Substitutions in a Nanobody Modelled Against RecX

The starting design was a 124-residue nanobody directed at the regulatory protein RecX of Ligilactobacillus agilis. Every structure and outcome described here came from computation, and none from measurement.

Target sequence: MQGDARKGAIEEYAARQSAYARQEERVKTIKGLVKLNFTKEQIIDFLTQNLNLSQQEADNAYNQAMATA

Starting nanobody: QVQLQESGGGLVQAGGSLRLSCTVSGRISSNAIIGWFRQAAGKGREFVAAMFWDDDKAYHTDSVKGRFTISKDSAKNTMYLQMNSLKPEDTAVYYCAHILQYRYGGRRKAYFNWGQGTQVTVSS

Modelled complex:
């Protein structure tokens, strides 16, 4: 029933690389909105409404962006 | 109701320049923000530059600072993005956004209106 373990590992690696790329894009956007004086709530609204993040994903992306200064 | 029309995209060689335009039809509130976002193939939409409609302060993402300049012509209800020293990594669909901040139930919210996008392709 389980597929090729090598294929699964390759797919997991590709998914992790896509997630890193998406977070880098999110950081640029979040910092830009902060420079425009958007509040956290307004930035979360952007992430959920326009980038289709869940509330939890949006909170995580925001916190990670602000941690990288 | 605000409607946006982008223009000015195209194919250009690396090192070249393009000027994007975003004309806003309808009333633009004094507290509106007009800006540019871009989306490369397979990636998410990311902030490029924006400015408040009621003043001249502009904000650019770090990767375009010094190369891209956002400006406006209030008489024409038009926002511009001058893109110089273009690089292949600037290749993307560029979207104009009109952003209106408002309050609802004591909370501060933002509403994004998007244009349909204009393709910019930078060849090496």
């Amino acid at each position: 029933m389980q597929g090729d373990a090598r294929k699964g590992a390759i797919e997991e690696y590709a998914a992790r690389q896509s997630a890193y790329a998406r977070q880098e894009e999110r950081v640029k956007t979040i910092k830009g909105l902060v420079k425009l004086n958007f509040t956290k709530e307004q930035i979360i609204d952007f992430l959920t409404q326009n980038l289709n993040l869940s509330q939890q994903e949006a909170d995580n992306a925001y916190n990670q962006a602000m941690a990288t200064a | 109701q605000v409607q946006l029309q982008e223009s000015g995209g195209g194919l250009v060689q690396a090192g070249g320049s393009l000027r994007l335009s975003c004309t806003v039809s309808g009333r633009i509130s004094s507290n509106a923000i007009i800006g540019w976002f871009r989306q490369a193939a397979g990636k998410g939409r990311e902030f490029v530059a924006a400015m408040f409609w009621d003043d001249d302060k502009a904000y650019h993402t770090d990767s375009v600072k010094g190369r891209f300049t956002i400006s406006k012509d209030s008489a024409k209800n038009t926002m511009y993005l001058q893109m110089n020293s273009l690089k292949p990594e600037d290749t993307a669909v560029y979207y104009c956004a009109h952003i209106l901040q408002y309050r609802y139930g004591g909370r501060r919210k933002a509403y994004f209106n998007w244009g349909q996008g204009t393709q910019v392709t930078v060849s090496s």

Residues are numbered sequentially along each chain, not by an antibody convention. The nanobody met a largely helical surface with both its framework and its loops. Framework F47 lay against target T29, G32 and L36, while framework F37 and W114 met target F46. CDR1 and CDR2 gathered around target L36, and CDR3 ran across target F38 through D45 to N50. Each variant was made from and compared with the best design so far, called the template. Substitutions always refer to the nanobody.

1. The first variant changed R to Y at position 108 and A to T at 110, both in CDR3. R108 had rested against target T39 and Q42, and A110 against that same glutamine. The variant ranked worse and was set aside. It could not be placed reliably on the target, so neither substitution could be singled out.

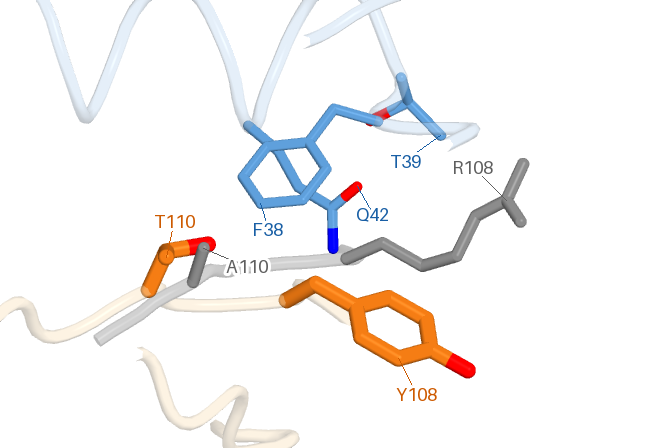
R108Y and A110T near target F38, T39 and Q42, with old side chains in gray, new ones in orange and target residues in blue. Only one of the repeated predictions is pictured each time, with dashes for its possible hydrogen bonds; the text goes by what most predictions agree on, which may be fewer bonds.

2. Also in CDR3, Q became R at position 101 and F became T at 112. Q101 had hydrogen-bonded to target Q42, and F112 had touched target F38, F46 and N50. Predicted binding was far stronger, and this variant became the template. R101 hydrogen-bonded to the backbone of target L36 and N37 while lying along F38 and Q42. T112 kept contact with target F46 and hydrogen-bonded to N50. Arginine's long arm and several donors plausibly suited the target loop's carbonyls, although the gain belonged to the pair.

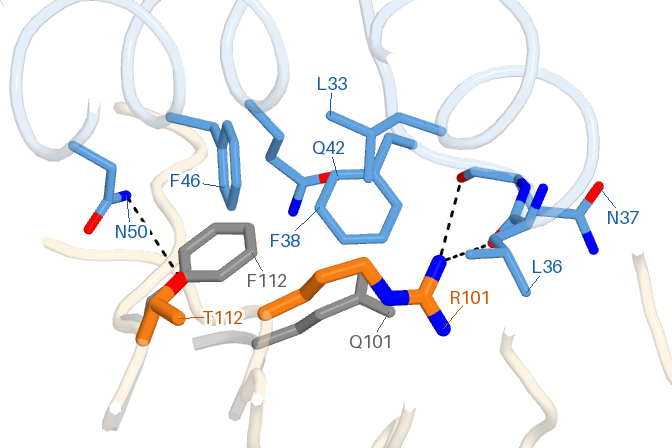
Q101R and F112T with target L33, L36, N37, F38, Q42, F46 and N50.

3. The next substitutions were F to M at position 52 in CDR2 and I to V at 99 in CDR3. The old side chains had covered target L36 and F38, respectively. This pair ranked worse and was dropped. V99 still reached target F38, but M52 only grazed L36, which nanobody A50 also stopped touching. Poorer burial of that leucine was a likely cost.

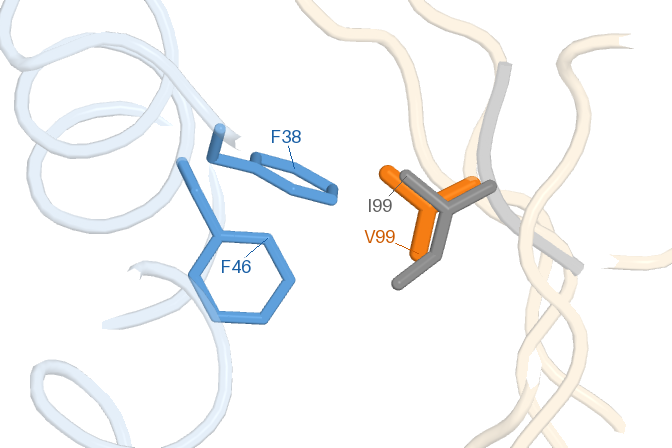
I99V beside target F38 and F46.

4. A to D at position 50 in CDR2 was combined with K to N at 109. A50 had sat against target L36, while K109 had touched target D45 and bonded to Q42 through its backbone. Predicted binding was far weaker, and the template stood. No dependable complex emerged. Burying a carboxylate beside leucine would be costly, but the loss of lysine may also have mattered.

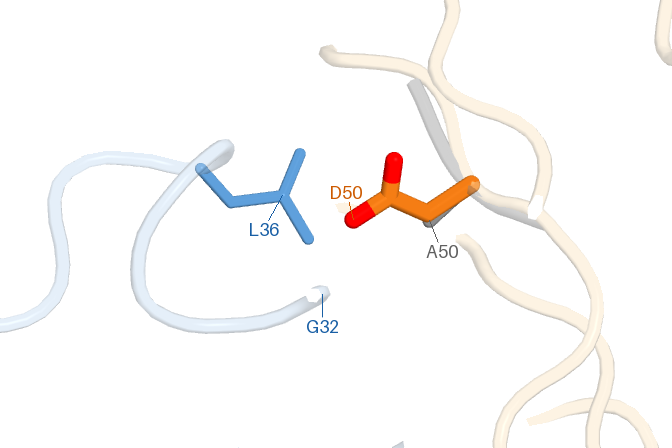
A50D near target G32 and L36, with the variant laid onto the earlier design's pose.

5. Two isoleucines were replaced, I to T at position 33 in CDR1 and I to D at 99. Both had contacted target F38, and I33 had also reached L36. The variant ranked far worse and was discarded. Its placement was uncertain, perhaps because two polar side chains now faced a hydrophobic patch.

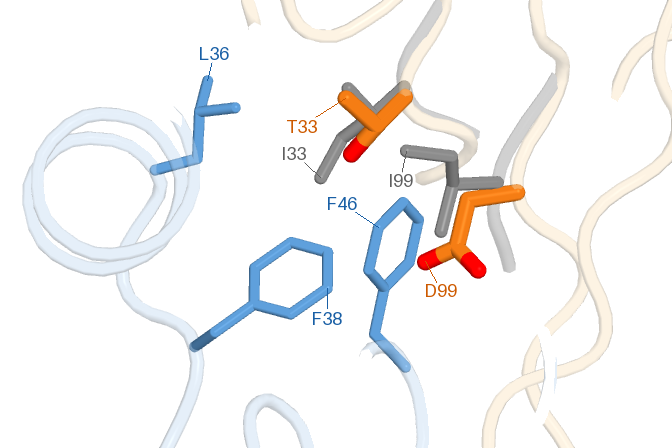
I33T and I99D near target L36, F38 and F46, with the variant laid onto the earlier design's pose.

6. This variant carried F to V at position 52 and Y to S at 102. F52 had leaned on target L36, whereas Y102 had only brushed target Q42. Predicted binding weakened, leaving the template in place. S102 remained marginal, V52 made no consistent contact, and nanobody K109 lost its backbone bond to target Q42. As with methionine, removing the ring at 52 seemed to leave the target leucine less well covered.

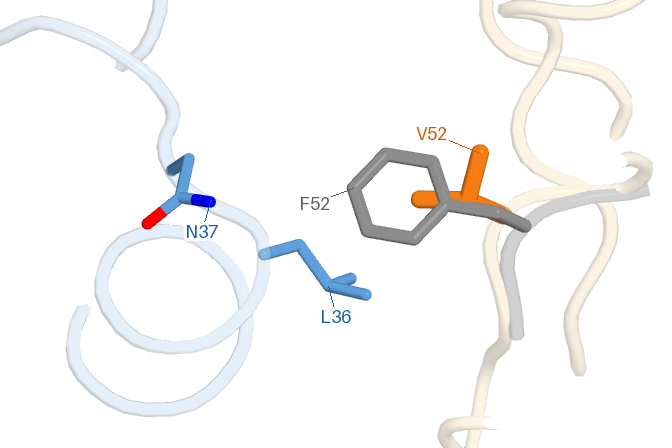
F52V near target L36 and N37.

7. I to A at position 33 was paired with T to L at 112. I33 had touched target L36 and F38, and T112 had touched target F46 and hydrogen-bonded to N50. The result ranked far worse and was not kept. The model gave no trustworthy arrangement. Alanine offered less nonpolar surface and leucine lacked a hydroxyl, so either could have contributed.

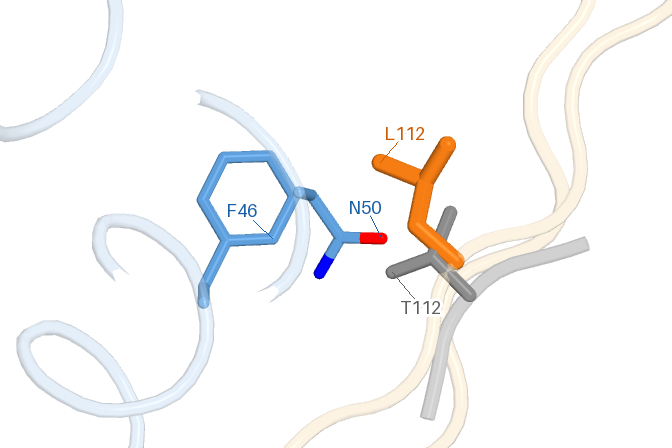
T112L near target F46 and N50.

8. Y became T at position 59 in CDR2, and R became D at 108. Y59 had lain against target K35 and L36. R108 had contacted target T39, E41 and Q42, with a backbone bond to E41. The variant ranked better and took over as the template. T59 preserved the tyrosine's contacts, while D108 kept the arginine's and added a hydrogen bond to target T39. That bond may have offset the like charge of nearby target E41, though the two substitutions were not separated.

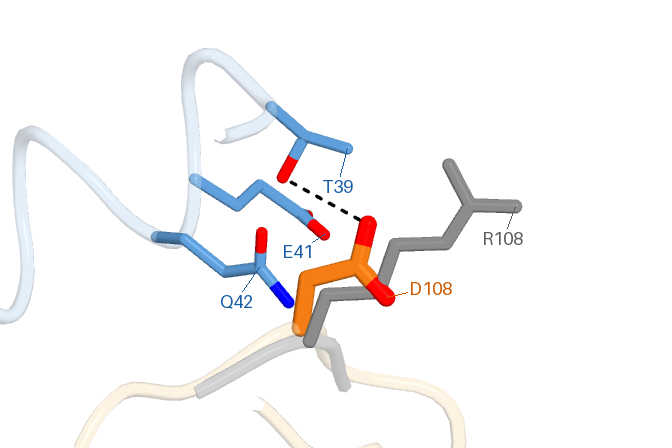
R108D with target T39, E41 and Q42.

9. The substitutions here were I to Q at position 99 and R to G at 107. I99 had rested on target F38, and R107 had scarcely reached target E41. Predicted binding was far weaker, so neither was retained. The complex could not be modelled with confidence. Like the earlier aspartate, glutamine probably suited the phenyl ring poorly, although glycine could also have loosened CDR3.

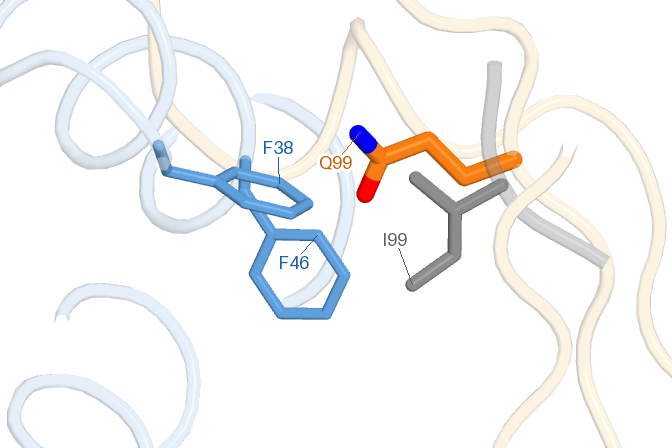
I99Q near target F38 and F46, with the variant laid onto the earlier design's pose.

10. F to H at position 52 accompanied K to I at 109. The old residues had touched target L36 and D45, respectively. The ranking was essentially unchanged, and the template stayed. H52 kept a ring against target L36 and added a hydrogen bond to its backbone. I109 made only glancing contacts, and nanobody D108 lost its backbone bond to target E41. Gains and losses may have cancelled.

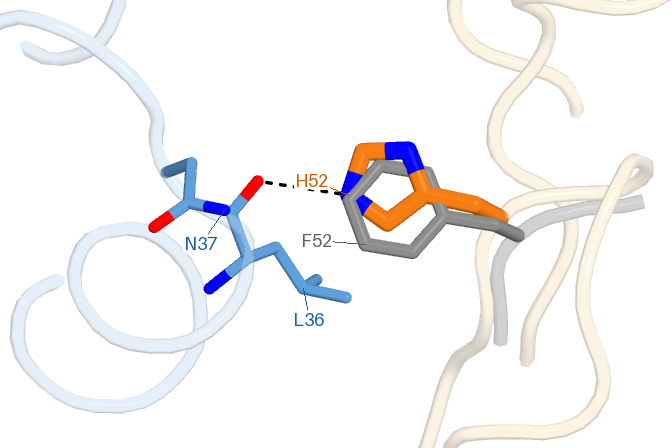
F52H beside target L36 and N37.

11. F to H at position 52 was next joined by D to G at 56, also in CDR2. F52 had covered target L36, while D56 had made no lasting contact. Predicted binding was stronger, and both substitutions entered the template. H52 again touched target L36 and bonded to its backbone, whereas G56 stayed clear of the target. Histidine may have helped once K109 was preserved, or glycine may have eased the loop's conformation. The contacts could not distinguish these explanations.

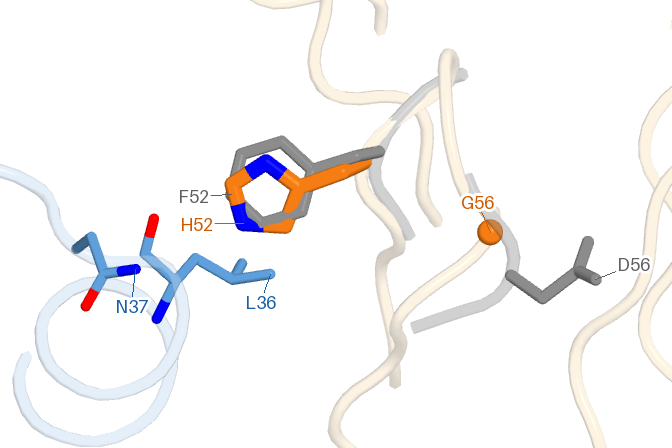
F52H and D56G near target L36 and N37.

12. R became W at position 101, and K became H at 109. R101 had bonded to the backbone of target L36 and N37 and touched F38 and Q42, while K109 had met target D45. This variant ranked far worse and was abandoned. W101 lay against target N37, F38 and Q42 but made neither hydrogen bond. H109 left target D45 and bonded to Q42 through its backbone. A new salt bridge from nanobody R107 to target D45 apparently did not compensate.

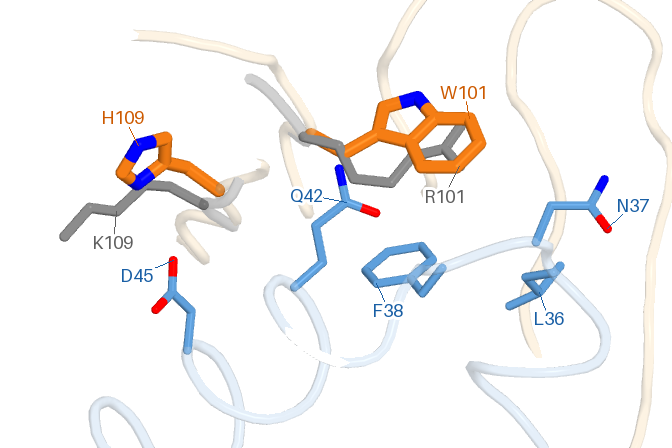
R101W and K109H with target L36, N37, F38, Q42 and D45.

13. Two tyrosines were introduced, K to Y at position 57 and R to Y at 101. K57 had only skimmed target L36, whereas R101 had bonded to the backbone of target L36 and N37. Predicted binding was weaker, and the template was retained. Y57 gained a hydrogen bond to the backbone of target K35, but Y101 touched only target F38. Losing arginine's bonds was again a plausible cause.

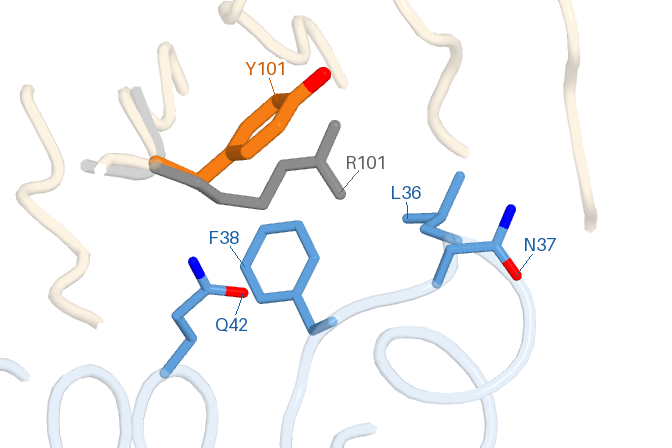
R101Y near target L36, N37, F38 and Q42.

14. R to F at position 101 was combined with A to L at 110. R101 had held the target loop as before, and A110 had made a backbone bond to target D45. The pair ranked far worse and went no further. L110 spread across target F38, Q42, D45 and F46, and added a backbone bond to Q49. However, F101 could not hydrogen-bond to the loop, and nanobody D108 lost its bond to target T39. The added bulk seemed a poor exchange for these polar contacts.

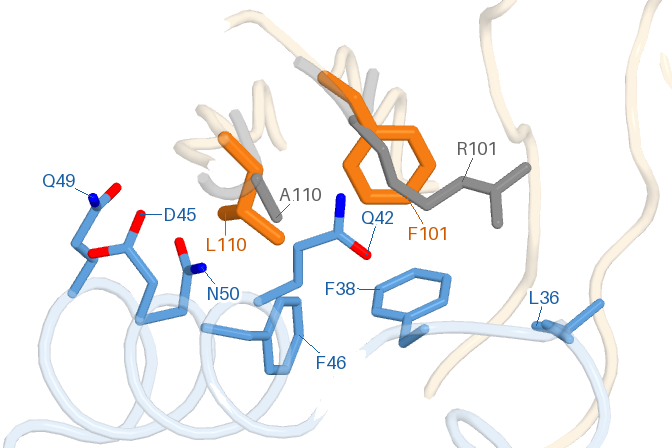
R101F and A110L with target L36, F38, Q42, D45, F46, Q49 and N50.

15. T became A at position 59, and K became R at 109. T59 had contacted target K35 and L36, and K109 had touched target D45. Predicted binding stayed about level, and the template was kept. A59 reached the same two residues, suggesting that little bulk was needed there. R109 formed a salt bridge with target D45, perhaps offset by nanobody R101 losing its bond to target L36.

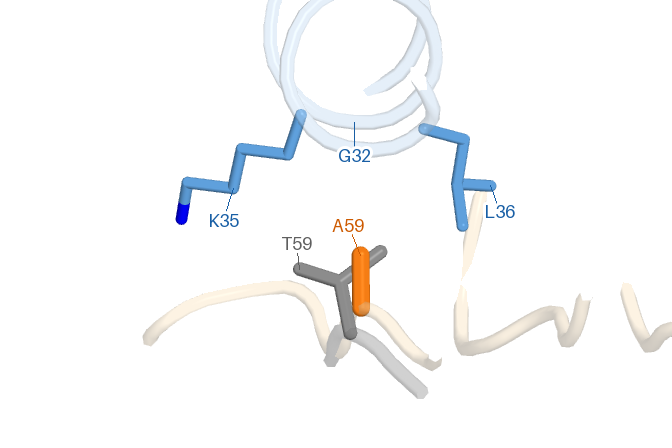
T59A beside target G32, K35 and L36.

16. I to V at position 33 was paired with D to Y at 108. I33 had touched target F38, while D108 had bonded to target T39 and E41 and touched Q42. The variant ranked about the same and was not adopted. V33 still met target F38. Y108 kept the backbone bond to target E41, giving up the T39 bond but also the charge repulsion. Nanobody R101 lost its bond to target N37. Both substitutions appeared tolerable in this setting.

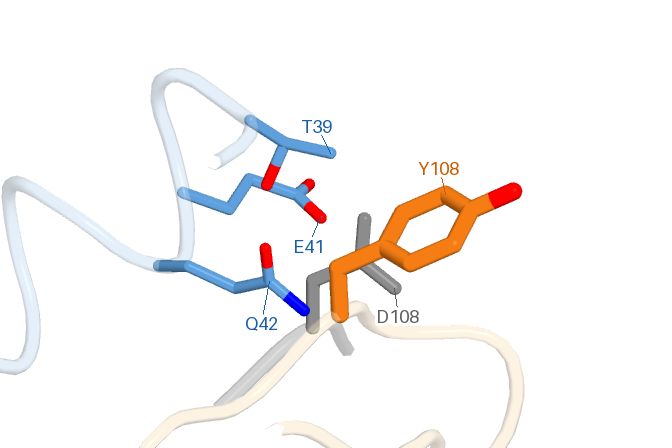
D108Y with target T39, E41 and Q42.

The best design was variant 11, which ranked far better than the start and had a confidently predicted interface. It carried F to H at 52, D to G at 56, Y to T at 59, Q to R at 101, R to D at 108 and F to T at 112.

Final nanobody: QVQLQESGGGLVQAGGSLRLSCTVSGRISSNAIIGWFRQAAGKGREFVAAMHWDDGKATHTDSVKGRFTISKDSAKNTMYLQMNSLKPEDTAVYYCAHILRYRYGGRDKAYTNWGQGTQVTVSS

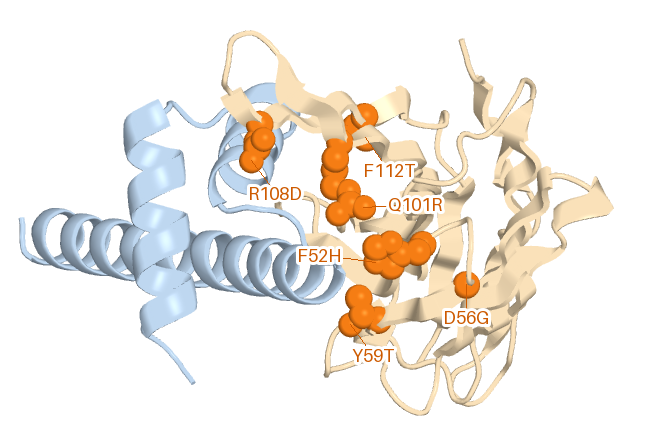
The final complex, with the target in pale blue, the nanobody in pale orange and side chains that differ from the start as orange spheres.

Because substitutions came in pairs, the lessons rest on recurring patterns. The predictions favor nonpolar cover for target L36, F38 and F46, edged with hydrogen bonds. On the nanobody, this means isoleucine or valine at 33, isoleucine at 99, and a ring at 52, where histidine can also bond to the target backbone. They favor arginine at 101 for the backbone of target L36 and N37, and threonine at 112 beside target F46. Framework F37, E46, F47 and W114 supported the interface but were never varied. Positions 59, 108 and 109 appear more permissive. The predictions argue against aromatic replacements at 101, polar residues at 33 or 99, alanine at 33, methionine or valine at 52, and aspartate at 50. More tentatively, they also discourage leucine at 112 and enlarging the alanine at 110.